# Nanobody mutants against a Mammaliicoccus thioredoxin family protein

The target is a thioredoxin family protein from Mammaliicoccus.

Target sequence (possibly one domain of the protein): MTKNLLFGSPTCQPCKALKEKLVDLGYEFEYVDCAETPDMAAKYGVMSTPTLIKVDENGATIKRVTGQGAAFAMAQEDK

Starting nanobody, numbered sequentially along the chain: QVQLVESGGGLAQAGGSLRLSCAASGRSLSDYVVAWFRQPPGKEREFVAAGLWILGRTYYADSVKGRFTISRDNAKNTVYLQMNSLKPEDTAVYYCAARDYGYYSGYYEDTYWGQGTQVTVSS

Predicted structure:
């Protein structure tokens, strides 16, 4: 019952590239636009994008990484 | 640019209280999300609390909820972390960070970090 949250923003080019790579990988995630929902970004302390966070069923953080390369590596490892 | 300076750290007993300050110069923190992070000895930096001041909202990590309170003083351009019911596991270097999440900030929004203030809680 875990969920993957990918935090990004409308002007973040690495976020767009990462989102496409994760779709191609078949990795399941919810995209969170920090500009549309800044309260979600603040809730998880997202200070840079992209940030990939795995949460449990209660929304608690299991694992987080920041940056396109680290996030893709985390997704590959998690598959 | 924004410069952030943390202060108020020190030695506390378990069950005691401390108040940390994050003073900003350059720009007003009203337009920023301000967050506190901490790095316990030998561990990675972890999220503690955040203030989204433009919406008047605050957020806390589960481990500190009910014990810590983030607040601000606009006139002093300062954000506070009131830490009550301190535990030895709260021992860490505490950092404040600021970032503008708005659409109008552009793609290359900078995140500003302070240099940190040490908090040590003895049993």
């Amino acid at each position: 019952m875990t969920k993957n949250l990918l935090f990004g923003s409308p002007t973040c080019q690495p976020c767009k590239a990462l989102k496409e790579k994760l779709v191609d990988l078949g990795y399941e995630f919810e995209y969170v636009d920090c500009a549309e929902t800044p309260d979600m970004a603040a809730k998880y302390g997202v200070m840079s994008t992209p940030t990939l966070i795995k949460v449990d069923e209660n929304g608690a953080t299991i694992k987080r990484v920041t940056g396109q390369g680290a996030a893709f590596a985390m997704a590959q490892e998690d598959k | 640019q924004v410069q952030l300076v943390e202060s108020g750290g020190g030695l506390a007993q378990a069950g005691g209280s401390l108040r940390l300050s994050c003073a900003a110069s350059g720009r007003s923190l009203s337009d920023y999300v301000v967050a506190w992070f901490r790095q316990p000895p030998g561990k990675e930096r972890e999220f503690v609390a955040a203030g989204l001041w433009i919406l008047g909202r605050t957020y806390y990590a589960d481990s500190v909820k009910g014990r810590f309170t983030i607040s601000r003083d606009n006139a002093k351009n300062t954000v506070y972390l009131q830490m009550n019911s301190l535990k030895p596991e709260d021992t860490a270097v505490y950092y404040c960070a600021a970032r503008d999440y708005g659409y109008y900030s552009g793609y290359y929004e900078d995140t500003y970090w302070g240099q940190g203030t040490q908090v040590t809680v003895s049993s």

All structures and binding changes here come from computer prediction, not from laboratory measurement.

## Y101M + Y107S

Both tyrosines are in the nanobody's CDR3. Y101 lies against target P38 and A41 and hydrogen-bonds to the backbone of V46, while Y107 touches target T11. Predicted binding is essentially unchanged, so the starting design remains the baseline. M101 keeps only the P38 contact, S107 has no steady partner, and the pose shifts, which may offset the losses.

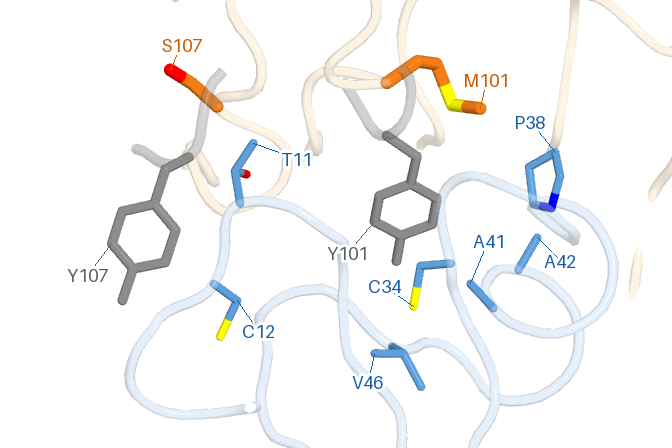
Y101M + Y107S near target T11, P38, A41 and V46, with old side chains in gray, new ones in orange and target residues in blue. These views use one predicted model apiece and draw its polar contacts as dashes; a bond that most other predictions lack is treated as absent in the text.

## L52P

L52, in CDR2, rests against P38, D39 and A42 on a target helix. Proline here is expected to hurt, and the mutant is dropped. It cannot be placed reliably on the target. Proline has less reach than leucine and restricts the backbone, and either could spoil the fit.

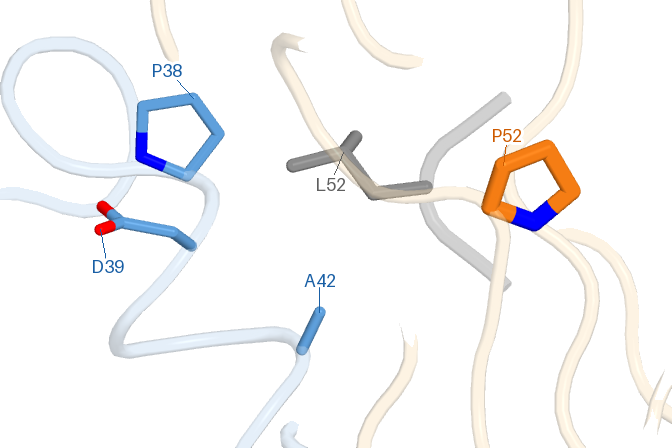
L52P laid onto the earlier design's pose, beside target P38, D39 and A42.

## A97S

A97, at the base of CDR3, only grazes target M47. The mutant scores neither above nor below the baseline to any real degree and is not kept. S97 sits more firmly against M47, but the pose moves and nanobody Y107 loses target T11. The two effects may cancel.

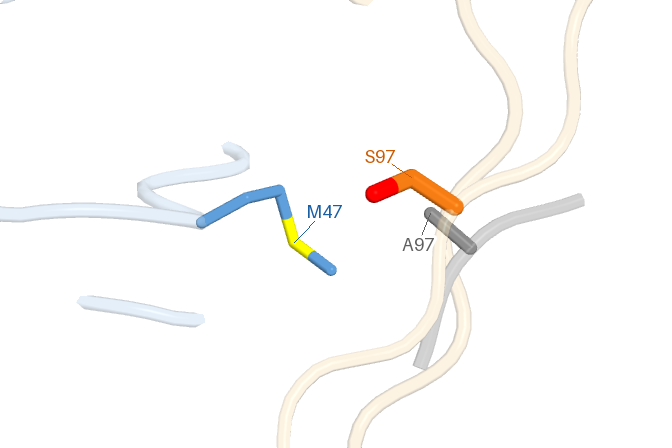
A97S beside target M47.

## A98I

The next CDR3 residue, A98, also has marginal contact with target M47. Isoleucine is predicted to impair binding, so alanine stays. The model finds no dependable binding mode for the mutant. A bulky, branched side chain may be hard to accommodate at the foot of the loop.

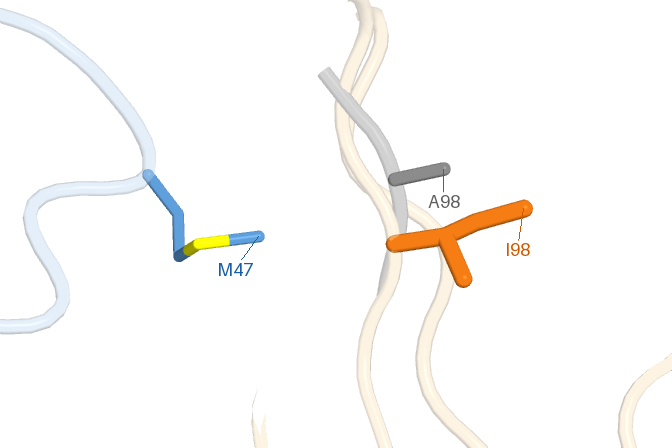
A98I beside target M47.

## V33M

V33, in CDR1, just reaches target A42 and M47. Methionine is expected to enhance affinity, and this mutant becomes the baseline. M33 makes full contact with both residues, probably because its longer, flexible side chain spans a nonpolar gap that valine leaves open. The predicted gain comes even though nanobody Y101 loses target P38 and Y107 loses T11.

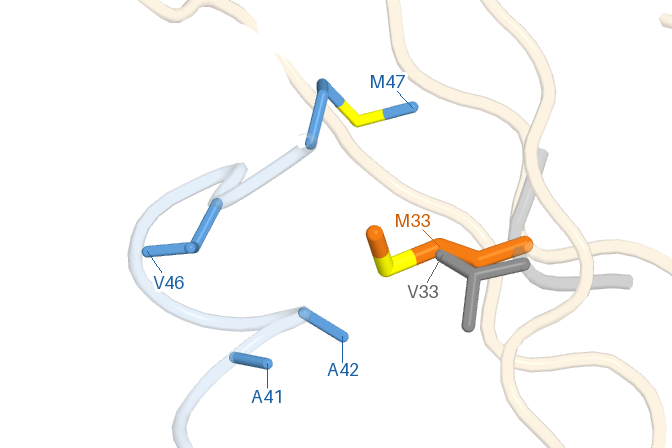
V33M with target A41, A42, V46 and M47.

## Y59D + Y104R

Y59, in CDR2, covers target D39, A42 and K43, whereas Y104, in CDR3, has no steady partner. Predicted binding is sharply reduced, and neither replacement is kept. No reliable complex emerges. Aspartate removes a broad aromatic surface and puts a negative charge near target D39, a plausible cause, although R104 may contribute too.

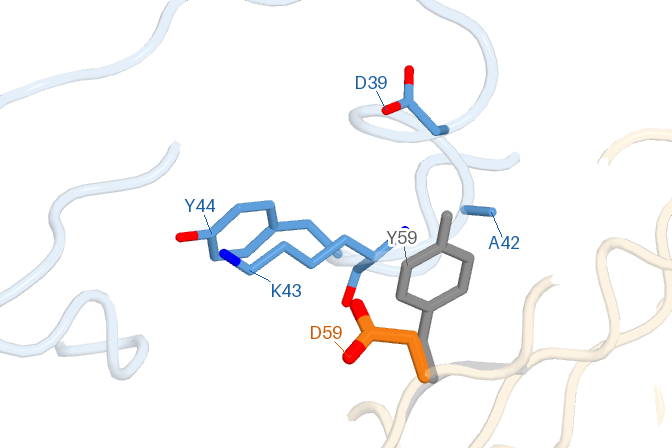
Y59D laid onto the earlier design's pose, near target D39, A42, K43 and Y44.

## L52F + R57E

Both positions are in CDR2. L52 contacts target P38, D39 and A42, and R57 only brushes D39 in this baseline. The mutant scores far below the baseline and is discarded. Its placement on the target is uncertain. Phenylalanine could crowd the helix and glutamate could be repelled by D39, but the two effects cannot be separated here.

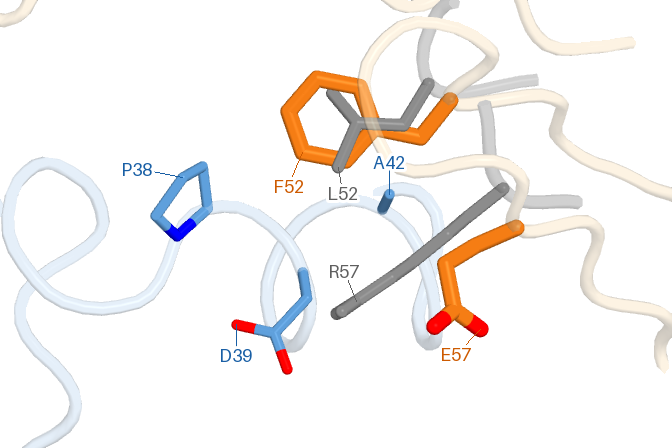
L52F + R57E beside target P38, D39 and A42.

## L55R + Y108E

Neither L55, in CDR2, nor Y108, in CDR3, has a steady contact with the target. The pair is expected to help, and both replacements enter the baseline.

R55 lies against target P38 and forms a salt bridge with D39, while E108 still has no lasting partner. Nanobody Y59 gains a hydrogen bond to D39. At target T11, a contact from Y103 and a hydrogen bond from the Y104 backbone replace a bond from the G106 backbone. The new charge pair is an appealing explanation, but neither replacement is tested alone.

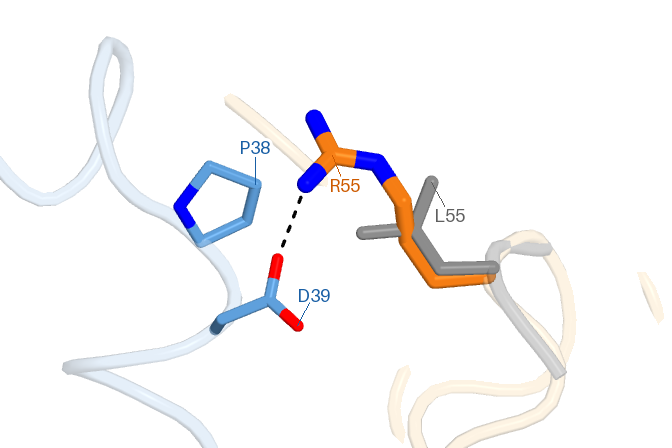
L55R beside target P38 and D39.

## R99V

R99, in CDR3, lies along target M47 and hydrogen-bonds to its backbone. With valine, predicted binding is improved, and the replacement is carried forward.

V99 keeps the M47 contact without the hydrogen bond, and the loop rearranges. Nanobody Y101 takes over from Y104 in bonding to the target V46 backbone, Y104 leaves target C34, and Y103 leaves T11. A compact nonpolar residue may suit the methionine better than a long charged one that is costly to bury.

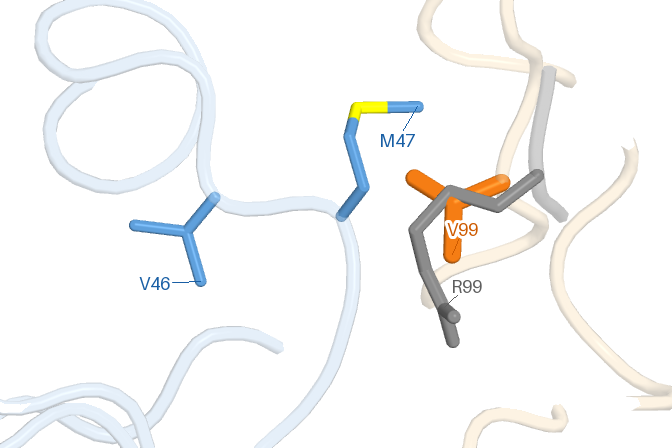
R99V beside target V46 and M47.

## R57M

In the current baseline, R57 of CDR2 forms a salt bridge with target D39. Methionine is expected to reduce affinity, so arginine is retained. M57 makes no steady contact, and D39 also loses its salt bridge with nanobody R55 and its hydrogen bond with Y59. The positive charge at 57 appears to support a whole polar network around this aspartate.

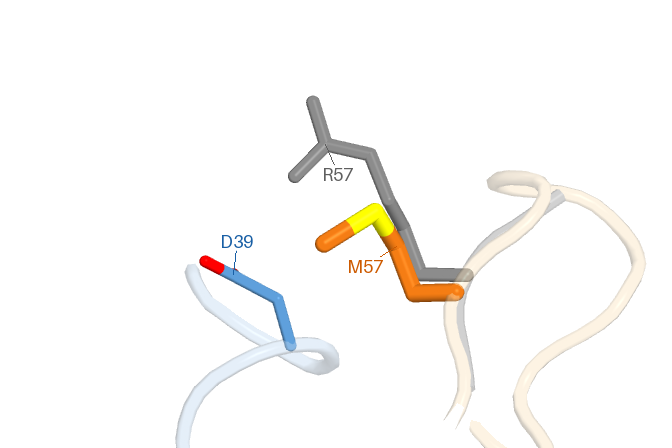
R57M beside target D39.

## A98L

A98 still sits at the fringe of target M47, at the base of CDR3. Leucine is predicted to impair binding severely and is rejected. L98 gets no better hold on M47, and the contacts do not explain the drop. As with isoleucine, extra bulk may disturb the way the loop is seated.

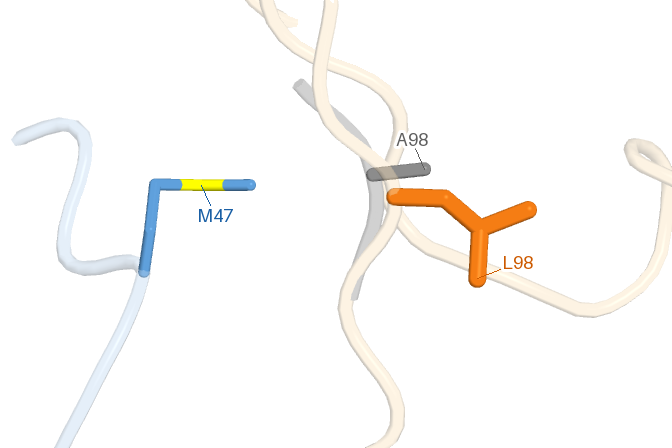
A98L beside target M47.

## L52V

L52 of CDR2 spans target P38, D39 and A42. The valine mutant scores far below the baseline, which stays as it is. V52 reaches only P38, and nanobody R57 loses its salt bridge with D39. Taken with the proline and the paired phenylalanine mutants, this suggests that leucine's particular length and shape suit the helix.

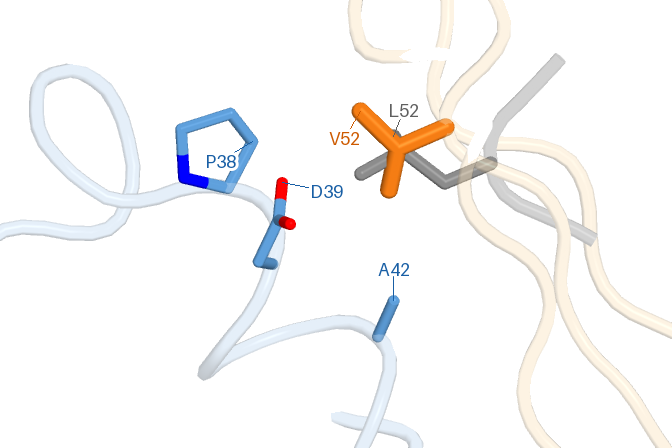
L52V beside target P38, D39 and A42.

## Y59L

Y59 of CDR2 now hydrogen-bonds to target D39 as well as lying against D39, A42 and K43. Leucine is expected to hurt a great deal and is not adopted. The mutant has no well-defined position on the target. Hydrophobicity alone seems insufficient here, since leucine lacks both the flat ring and the hydroxyl.

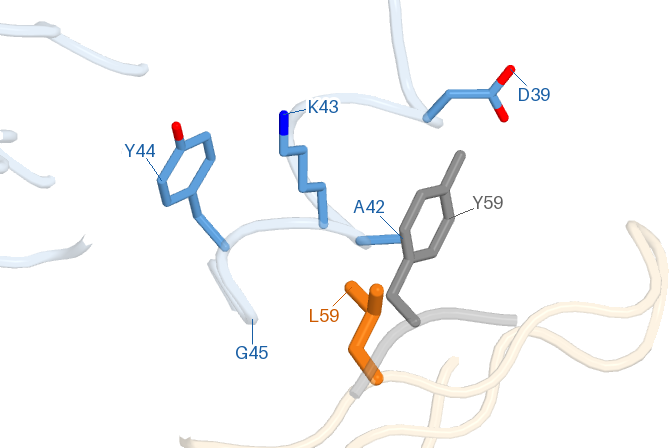
Y59L near target D39, A42, K43, Y44 and G45.

## A98I on the updated baseline

Isoleucine again replaces A98, the CDR3 residue that skims target M47, this time in the design carrying M33, R55, V99 and E108. Predicted binding is greatly reduced, and alanine remains. I98 hardly reaches M47, and neighboring A97 loses its contact with that residue. The results at 98 suggest that a small side chain is needed to keep the loop base in place.

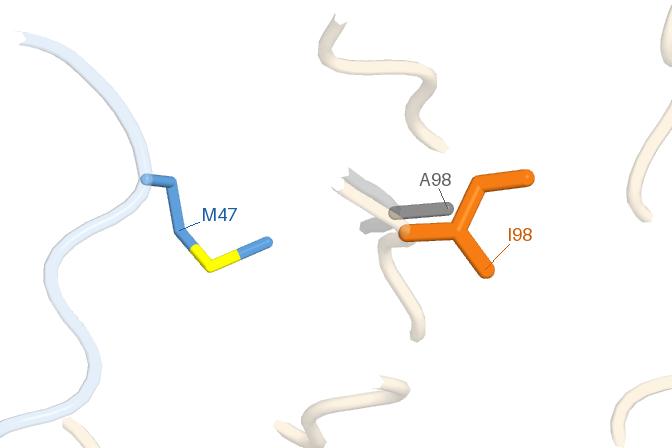
A98I on the updated baseline, beside target M47.

## Y104S + T111I

In CDR3, Y104 has no steady partner, while T111 touches target M47 and hydrogen-bonds to its backbone. Together the replacements are expected to reduce affinity strongly, and both are dropped.

S104 makes no lasting contact, and I111 touches M47 without the hydrogen bond. Nanobody F37 loses target G45, and A97 loses M47. The cause could be the missing ring at 104, the larger nonpolar residue at 111, or both.

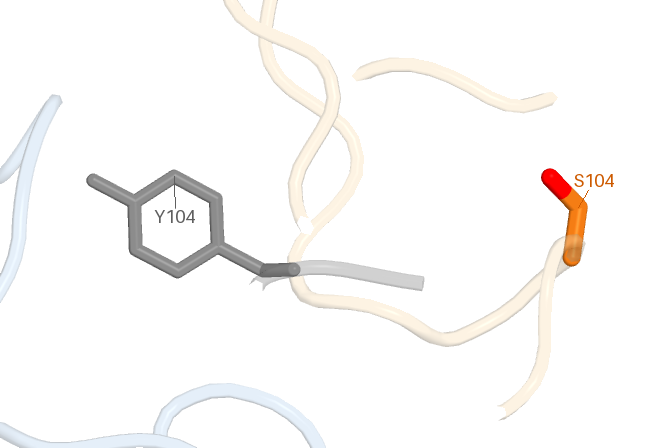
Y104S, with the old binder laid onto the new pose and no target residue close enough to be drawn.

## A50V

A50, in CDR2, sits against target A42. The mutant scores below the baseline and is set aside. V50 still touches A42, but nanobody Y59 no longer rests against D39. The two extra methyl groups may nudge the surfaces apart where alanine already fits.

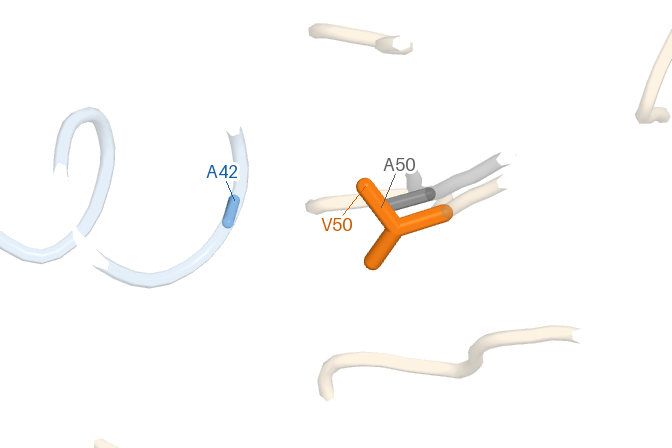
A50V beside target A42.

## Y104F

This replacement removes only the hydroxyl from Y104, which has no steady target contact in the baseline's CDR3. It is predicted to improve binding, and the mutant becomes the baseline.

F104 settles among target S9, C34, M47 and T49. Nanobody G106 gains a backbone-to-backbone hydrogen bond with T49, Y101 gains target A42, and M33 trades M47 for G45. Meanwhile A50 loses A42, and T111 loses its hydrogen bond to M47. Without a polar tip to satisfy, the ring can probably bury itself more easily between these target loops.

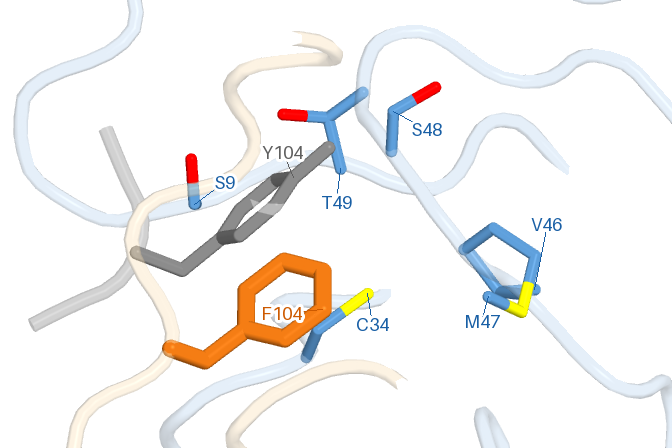
Y104F with target S9, C34, V46, M47, S48 and T49.

## Y101L

Y101 of CDR3 contacts target P38, A41 and A42 and hydrogen-bonds to the V46 backbone. Leucine is expected to hurt considerably, so tyrosine stays.

L101 keeps P38 and A41 but loses A42 and the hydrogen bond. Nanobody G106 loses its bond to target T49, M33 returns from G45 to M47, and F104 gains an S48 contact and a backbone hydrogen bond to T11. Tyrosine may hold this loop arrangement together. Methionine was tolerated alongside Y107S in the starting design, so the requirement may depend on the pose.

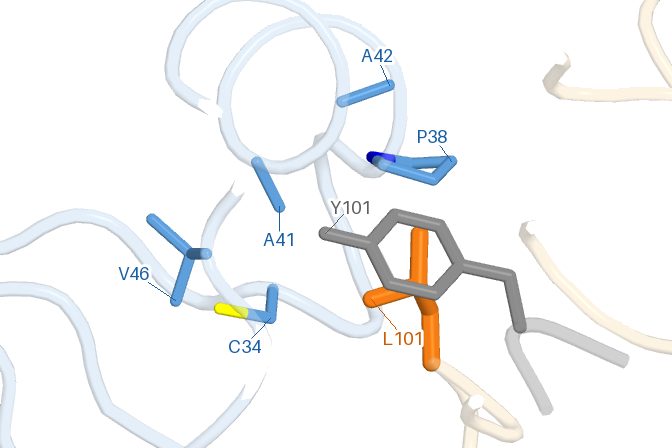
Y101L with target C34, P38, A41, A42 and V46.

## Y112G

Y112, at the end of CDR3, makes only glancing contact with target M47. The glycine mutant scores far below the baseline and is not kept.

G112 has no steady contact, nanobody A97 loses M47, and G106 loses its bond to target T49. New contacts, from M33 to M47 and from Y101 to V46 and the A41 backbone, do not compensate. Y112 probably supports the loop's shape, which a flexible glycine would loosen.

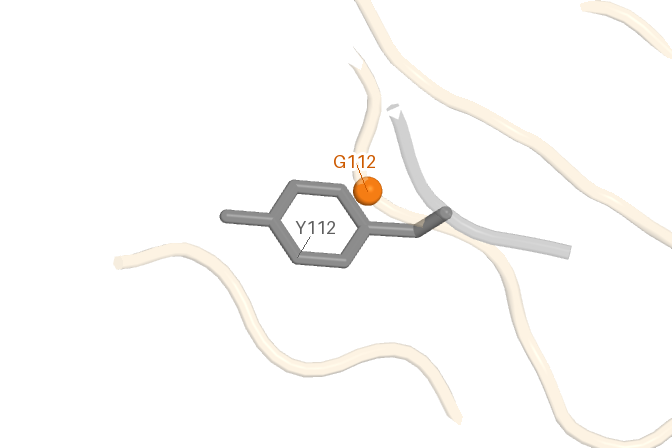
Y112G, with no target residue close enough to be drawn.

## Final design

The best design is the Y104F mutant, which carries V33M + L55R + R99V + Y104F + Y108E in all. It scores far above the starting nanobody, and its interface is predicted with confidence.

Final sequence: QVQLVESGGGLAQAGGSLRLSCAASGRSLSDYMVAWFRQPPGKEREFVAAGLWIRGRTYYADSVKGRFTISRDNAKNTVYLQMNSLKPEDTAVYYCAAVDYGYFSGYEEDTYWGQGTQVTVSS

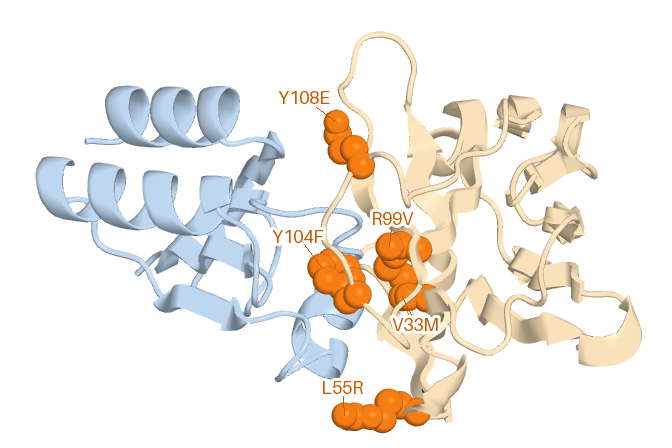
The final complex, with the target in pale blue, the nanobody in pale orange and side chains that differ from the start as orange spheres.

## What the predictions favor

Along the target helix containing P38, D39, A42 and K43, the predictions favor leucine at nanobody position 52, tyrosine at 59 and a small alanine at 50. Target D39 is best met by positive charge. R55, introduced together with E108, forms the salt bridge in the final model. R57 is worth retaining too, since replacing it earlier disrupted the network around D39.

Around target G45 and M47, the preference is for mostly nonpolar contact. Nanobody M33 reaches A42 and G45, and framework F47 covers K43 to G45. F37, A97, V99, T111 and W113 surround the M47 side chain. In CDR3, tyrosine at 101 links the helix to the V46 backbone, and phenylalanine at 104 fills the space among S9, C34, M47 and T49. Backbone hydrogen bonds from nanobody S105 to target S9 and from G106 to T49 complete that edge.

The predictions argue against bulk at 50 or 98, reshaping L52, losing the tyrosine at 59 or, in the final pose, at 101, and removing the positive charge at 57. They also disfavor glycine at 112. Both 98 and 112 scarcely meet the target, so a residue with little direct contact is not necessarily free to change.